Q: What is the target?

A: It is a SnoaL-like domain-containing protein from Nocardia.

Q: The target's sequence is: MIATDLVRQFYATQVHALDDGDFDGYAATFGPGSIFRIAGGPTLRGRDEIVGHSLLMRSERSLRGAIQRHYMFDYSIRAMPSGTCVRACVLTVESSPGRPAIPTGIISCEDLLTPADDGGIWVESRNAELLG

The starting minibinder, 77 residues long, is: MKFNKIFIYIFDENGDFKAMVSVDVDNIAELDDEDIEEVLEAVKEELEDLGYEVKGDPEKKIVESEKYGFLPLRYTL

Co-folded model of the target and the binder:
Amino acid sequence: MIATDLVRQFYATQVHALDDGDFDGYAATFGPGSIFRIAGGPTLRGRDEIVGHSLLMRSERSLRGAIQRHYMFDYSIRAMPSGTCVRACVLTVESSPGRPAIPTGIISCEDLLTPADDGGIWVESRNAELLG
Amino acid sequence: MKFNKIFIYIFDENGDFKAMVSVDVDNIAELDDEDIEEVLEAVKEELEDLGYEVKGDPEKKIVESEKYGFLPLRYTL
Repeated sequence: MIATDLVRQFYATQVHALDDGDFDGYAATFGPGSIFRIAGGPTLRGRDEIVGHSLLMRSERSLRGAIQRHYMFDYSIRAMPSGTCVRACVLTVESSPGRPAIPTGIISCEDLLTPADDGGIWVESRNAELLG
Repeated sequence: MKFNKIFIYIFDENGDFKAMVSVDVDNIAELDDEDIEEVLEAVKEELEDLGYEVKGDPEKKIVESEKYGFLPLRYTL
């Protein structure tokens, strides 16, 4: 089982890369054959589809002058034969110039984390569901 | 990294997601508008063969496509 502090640091790194538009860094937090399933939306296969989806979503926010931040919390970490299973909540917050920051989404994520080739960890699979 | 893909998201007339199609290309930075229209026409024909009525021109989204080699496009059925 991966220690809780390592999981928290991993997700902080991933969320910062995503929020900062560092998509090389973001892609590296997923396994090369990883699967990201969005309930009611696409199933994204591999780093290329995951990054492509994120670029689209970021460009749509940019057209309206908005930025987004992700906050992950309430980690439930469980060891499995296939890796480390993590369930977490994600709050998305959007901000635009001259307006208060507004919560825009509550997301349930269930991740399988596995060892990466560089000695760290990465997401092998993610199931995400927008709640509400 | 560069992925050299065209992504096409397909929505129905209610705005509900239907499908995503990805097309590998050799070098996305070298595609011209005629190349992109050729890909879109092929996808449109395939959707029509499946029985969908394709009602309009695709929307090109503004993205940092040259850095990562993506071109996301959108069809609405």

What is the site like?

A: It centres on a helical stretch of the target bearing acidic Asp48 and Glu49, tiny Gly52, polar His53, and hydrophobic Val51, Leu55 and Leu56. Phe23, Pro42 and Leu44 lie nearby. Every structure and outcome here comes from computed predictions, not measurements.

Q: Is predicted binding preserved, improved or reduced following D16E+D33E in the binder?

A: Preserved. Both substitutions lengthen an acidic side chain, one in a loop and one in the first helix. Neither design has a reliable placement on the target, and the start remains the running best.

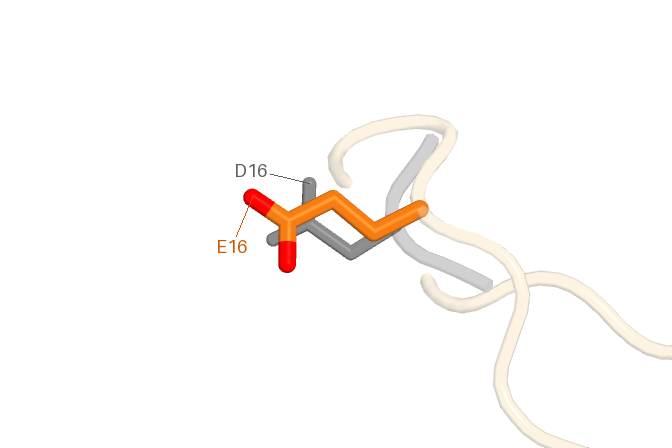
D16E, with the old binder laid onto the new pose, old side chain gray and new orange; target residues, blue in close-ups, are too distant to appear. These views use one predicted model apiece and draw its polar contacts as dashes; a bond that most other predictions lack is treated as absent in the text.

Q: Up, down or flat: predicted binding after K5R+K61L?

A: Down. The first strand keeps its positive charge while a loop lysine turns hydrophobic, but there are no dependable contacts to explain the drop.

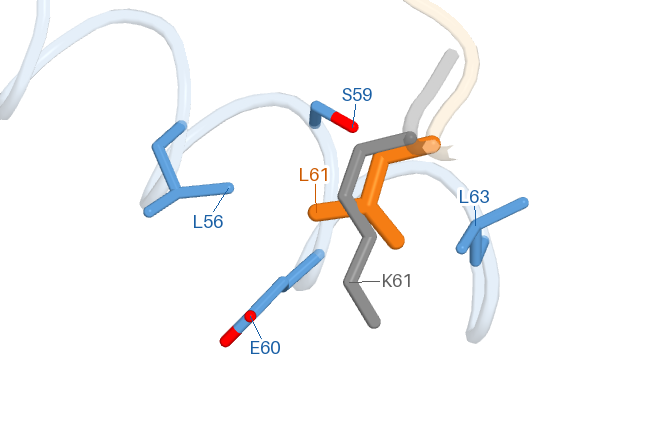
K61L beside target Leu56, Ser59, Glu60 and Leu63.

Q: Might K5N+Y68L be expected to bind more poorly?

A: Yes, poorer binding is expected. The binder loses a charge from its first strand and an aromatic ring from a loop, and its placement stays uncertain.

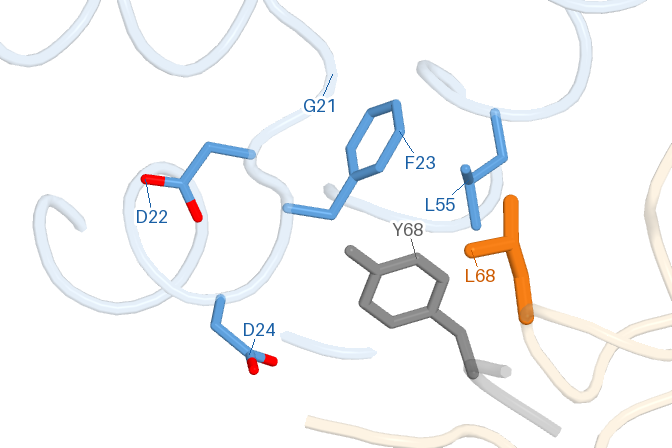
Y68L with target Phe23, Asp24 and Leu55.

Q: How does F3D+V63Q fare against the running best?

A: It is predicted to fare worse. Two hydrophobic loop residues become polar, perhaps leaving less surface to bury, though no trustworthy pose supports that guess.

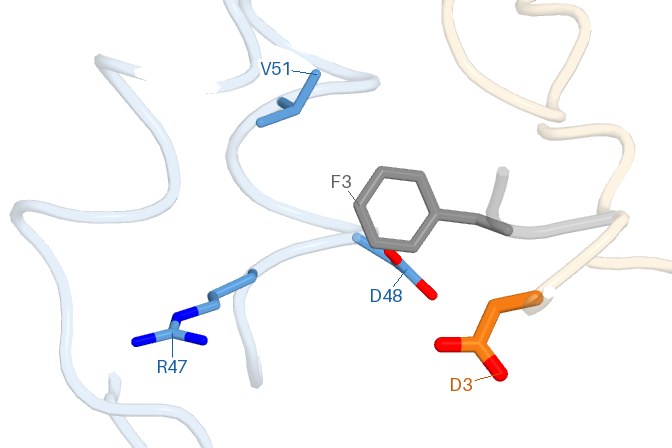
F3D near target Arg47, Asp48 and Val51.

Q: Does F3H+F7R preserve, improve or reduce modelled binding?

A: It reduces it. Phenylalanines in a loop and the first strand give way to more polar residues. With the docking unresolved, the cause is unclear.

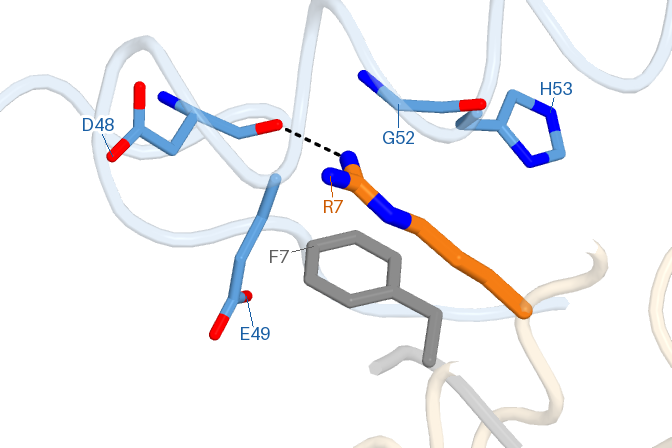
F7R with target Asp48, Glu49, Gly52 and His53.

Q: Is computed binding up, down or flat after Y9K+F70N?

A: Down. The first and third strands each lose an aromatic ring, and again no contacts can be trusted.

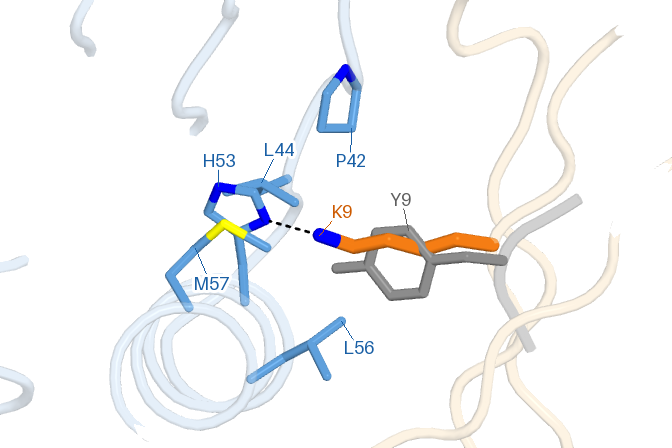
Y9K among target Pro42, Leu44, His53 and Leu56.

Q: Would you expect weaker binding from F7K+E64L?

A: Yes, that is the prediction. The first strand trades a ring for a charge, and a loop trades a charge for leucine. The pose is still unsettled, and the start remains the running best.

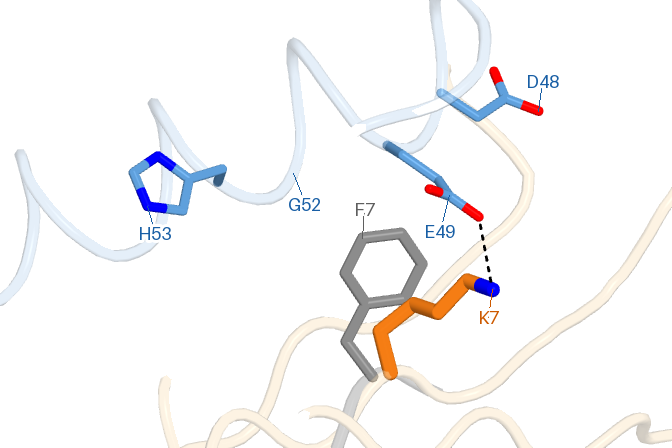
F7K beside target Asp48, Glu49, Gly52 and His53.

Q: How does K61L+P72F compare with the running best?

A: It is predicted to fare far better, and both substitutions are carried forward. The binder now has a well-defined pose. Its loop residue Leu61 rests against target Leu56, while its Phe72, on the third strand, covers target Gly52, Leu55 and Leu56.

Glycine leaves room for a flat ring, and the leucines offer hydrophobic surroundings. Removing proline may also help the strand. K61L did not help alongside K5R, which hints that Phe72 matters, but neither substitution appears alone.

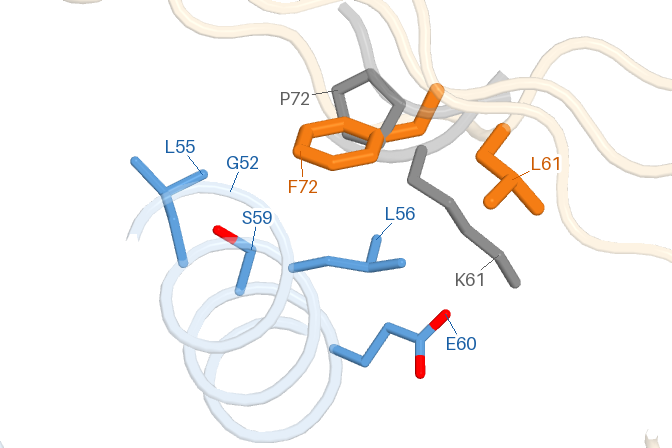
K61L+P72F with target Gly52, Leu55, Leu56, Ser59 and Glu60.

Q: Is predicted binding preserved, improved or reduced following F7W+F72Y?

A: Greatly reduced. Binder Phe7 had lain against target Glu49 and Gly52, and binder Phe72 against that glycine and the two leucines. Now the pose is uncertain. A larger ring or an added hydroxyl may fit poorly so close to the helix.

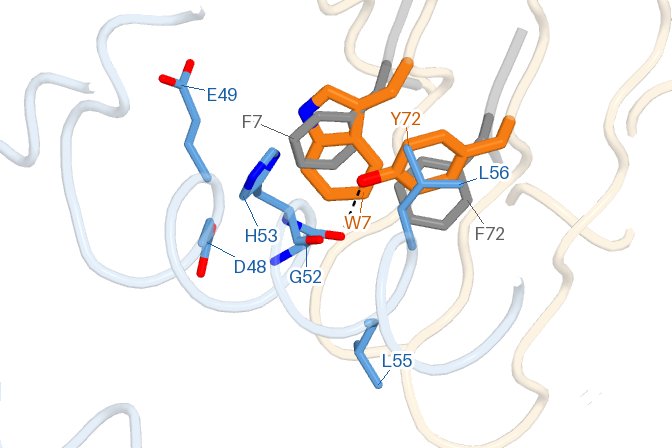
F7W+F72Y with target Glu49, Gly52, Leu55 and Leu56.

Q: Up, down or flat: modelled binding after S22M+I62K?

A: Sharply down. Binder Ser22, on the second strand, hydrogen-bonds to target Glu49, whereas methionine only rests against it. Binder Ile62, in a loop, contacts target Leu63, whereas lysine merely grazes that residue and Ser59. These losses, with others at binder Val63 and Tyr68, seem to outweigh new packing by binder Met20 and Phe70.

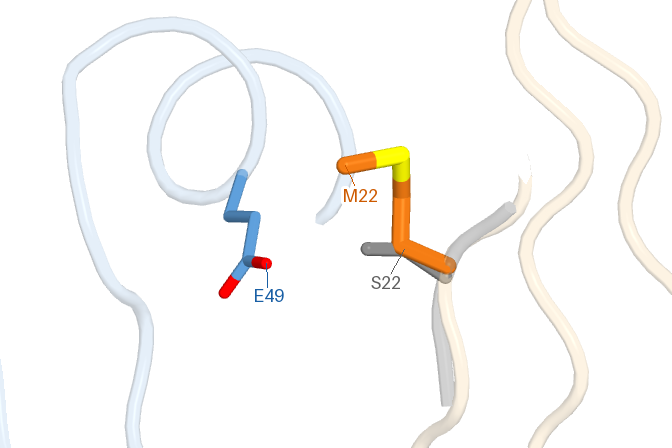
S22M next to target Glu49.

Q: Might S22T+F72M be expected to bind more poorly?

A: Yes, poorer binding is expected. Threonine keeps the hydrogen bond to target Glu49, but methionine reaches only target Gly52 and Leu56, missing Leu55. A flexible chain may cover this patch less well than a ring, although contacts also shift elsewhere.

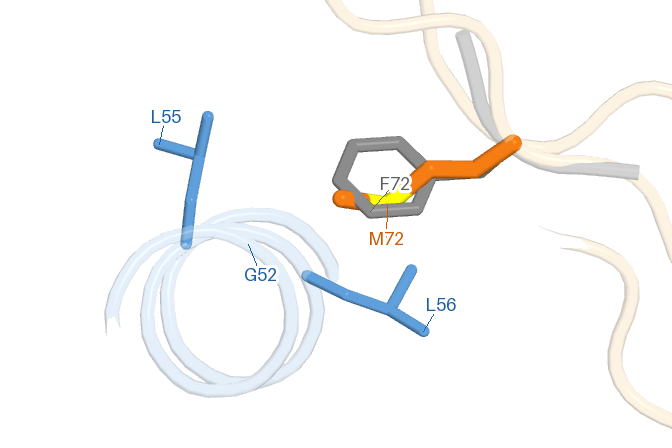
F72M against target Gly52, Leu55 and Leu56.

Q: How does V63N+E64D fare?

A: Better, by prediction, and it becomes the running best. Binder Val63 had touched target Leu56 and Ser59, while asparagine makes no lasting contact, and neither does either acid at binder position 64.

Elsewhere, binder Phe3, Met20 and Ile62 gain contacts with target Val51, Leu44 and Leu56, respectively. Binder Ser65 leaves target Leu55, and binder Tyr68 loses its hydrogen bonding to target Asp24. The benefit may be indirect, with the altered loop letting the binder settle differently.

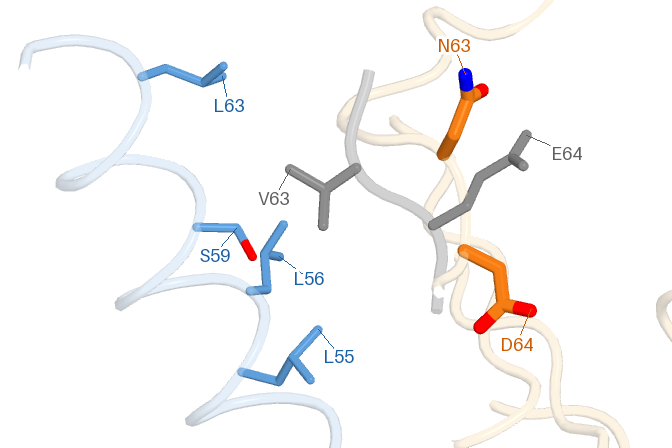
V63N+E64D near target Leu55, Leu56, Ser59 and Leu63.

Q: Does F17Y+S22H preserve, improve or reduce predicted binding?

A: It reduces it greatly. In a binder loop, Tyr17 keeps phenylalanine's contacts with target Gly41 and Pro42 and adds Gly40, while binder His22 still hydrogen-bonds to target Glu49. However, binder Tyr9 loses its packing against target His53, and binder Met20 leaves target Pro42 and Leu44. The bulkier residues may displace their neighbours.

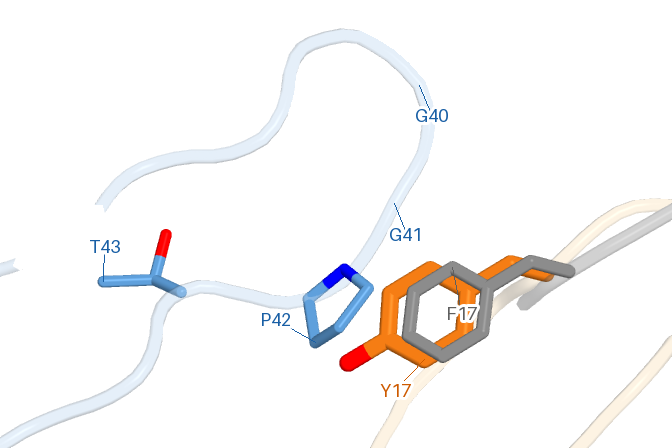
F17Y beside target Gly40, Gly41, Pro42 and Thr43.

Q: Is computed binding up, down or flat after Y9T+Y68V?

A: Far down. Binder Tyr9 had hydrogen-bonded to target His53 and leaned on it and Leu56, while binder Tyr68 had met target Phe23 and Leu55. The short replacements probably cannot span those gaps, and no reliable pose remains.

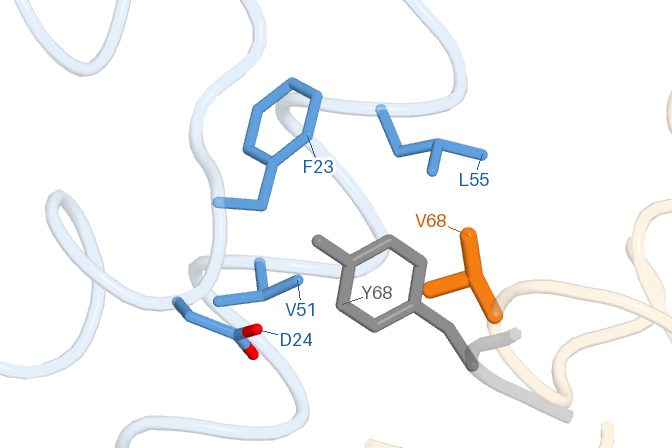
Y68V, with the variant laid onto the earlier pose, near target Phe23, Asp24, Val51 and Leu55.

Q: Would you expect F7Y+Y9F to bind more weakly?

A: Yes, much weaker binding is predicted, and the placement becomes uncertain. Binder position 7 gains a hydroxyl where its ring met target Glu49 and Gly52, and position 9 loses the hydroxyl suited to bonding with target His53. Either could be responsible, but simply keeping both rings is not enough.

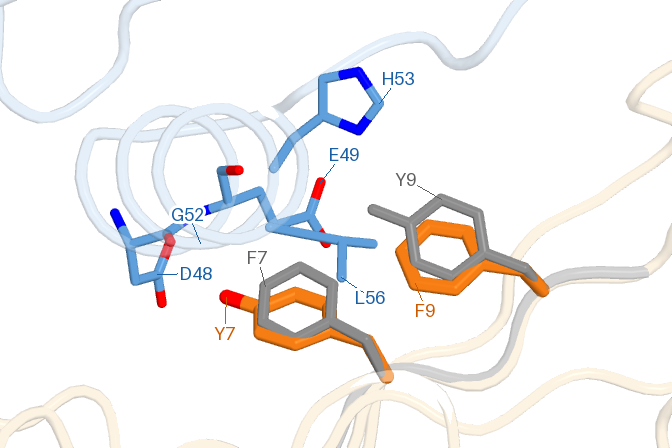
F7Y+Y9F, with the variant laid onto the earlier pose, near target Glu49, Gly52, His53 and Leu56.

Q: How does Y9H+K67R fare against the running best?

A: Far worse in the prediction, with no dependable pose. Binder Lys67, in a loop, had no stable target contact, so suspicion falls on position 9. Histidine can hydrogen-bond, but may be too short to meet target His53 and Leu56 as tyrosine does.

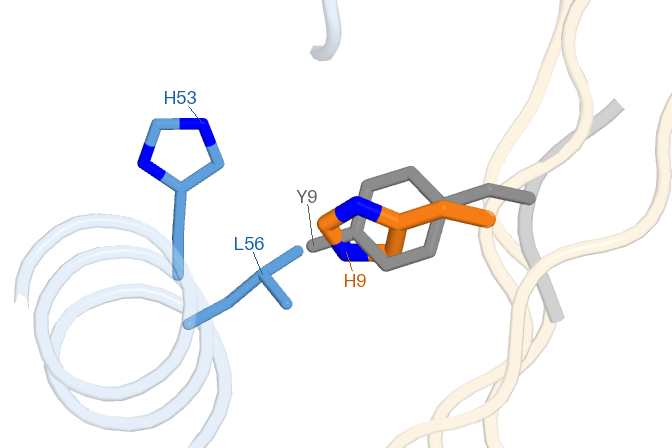
Y9H with target His53 and Leu56.

Q: Is modelled binding preserved, improved or reduced following S22A+Y68A?

A: Reduced. Binder Ala22 touches target Glu49 without serine's hydrogen bond, and binder Ala68 loses target Phe23 and only brushes Leu55. Binder Lys5 also loses its salt bridge to target Asp48. Binder Asp24 no longer sits close to that like charge, but the relief apparently does not compensate.

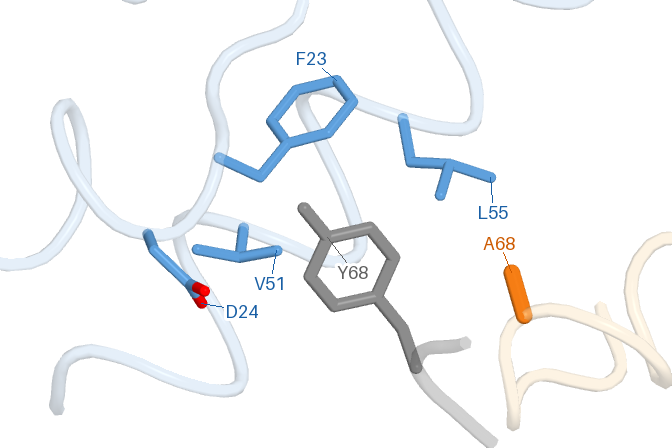
Y68A near target Phe23, Asp24, Val51 and Leu55.

Q: Up, down or flat: predicted binding after F17Y+F72L?

A: Steeply down. Binder Phe17 had met target Gly41 and Pro42, and binder Phe72 had covered target Gly52, Leu55 and Leu56. Now the binder cannot be placed with confidence. Leucine may be a poor substitute for the broad ring, but F17Y also appears in another much poorer variant, so the blame cannot be separated.

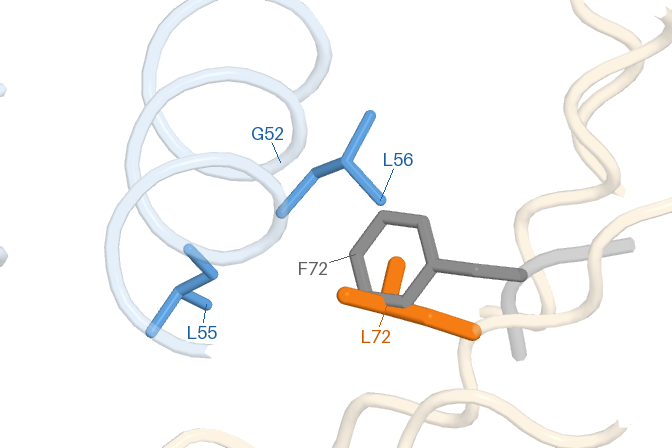
F72L beside target Gly52, Leu55 and Leu56.

Q: Which design comes out best overall?

A: The one carrying K61L+V63N+E64D+P72F, which has a confidently modelled interface and is predicted to bind far better than the start. Its sequence is: MKFNKIFIYIFDENGDFKAMVSVDVDNIAELDDEDIEEVLEAVKEELEDLGYEVKGDPEKLINDSEKYGFLFLRYTL

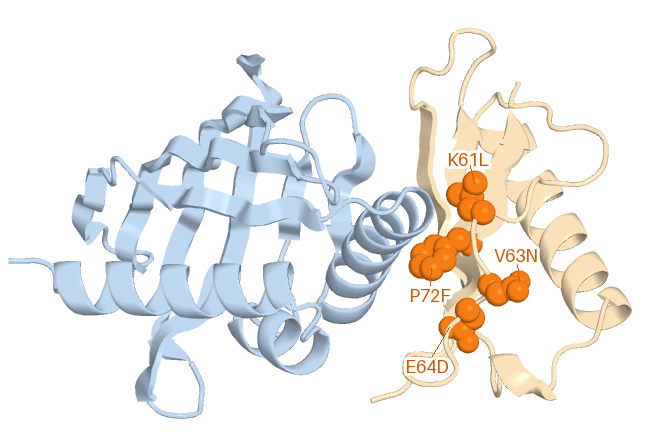
The whole final complex, with the target pale blue, the binder pale orange and side chains that differ from the start as orange spheres.

Q: What does this target want from a binder?

A: The predictions favor hydrophobic cover over the target helix around Gly52, Leu55 and Leu56. The binder supplies it through phenylalanines at 7, 70 and 72, flanked by Leu61, Ile62 and Tyr68. Binder Phe3 extends the cover to target Val51, and binder Phe17 and Met20 to the target strand around Pro42.

They also favor specific polar partners: binder Tyr9 for target His53, a small hydrogen-bonding Ser22 for target Glu49, and a positive Lys5 for target Asp48. In the binder's loop, Asn63 and Asp64 are favored as a pair despite making no lasting contact.

Variants that replace the binder's rings at 7, 9, 68 or 72, add a hydroxyl at 17, resize Ser22 or put lysine at 62 are all predicted to bind worse. Those are the changes to avoid, bearing in mind that each comes paired with another substitution, so its individual cost is an inference.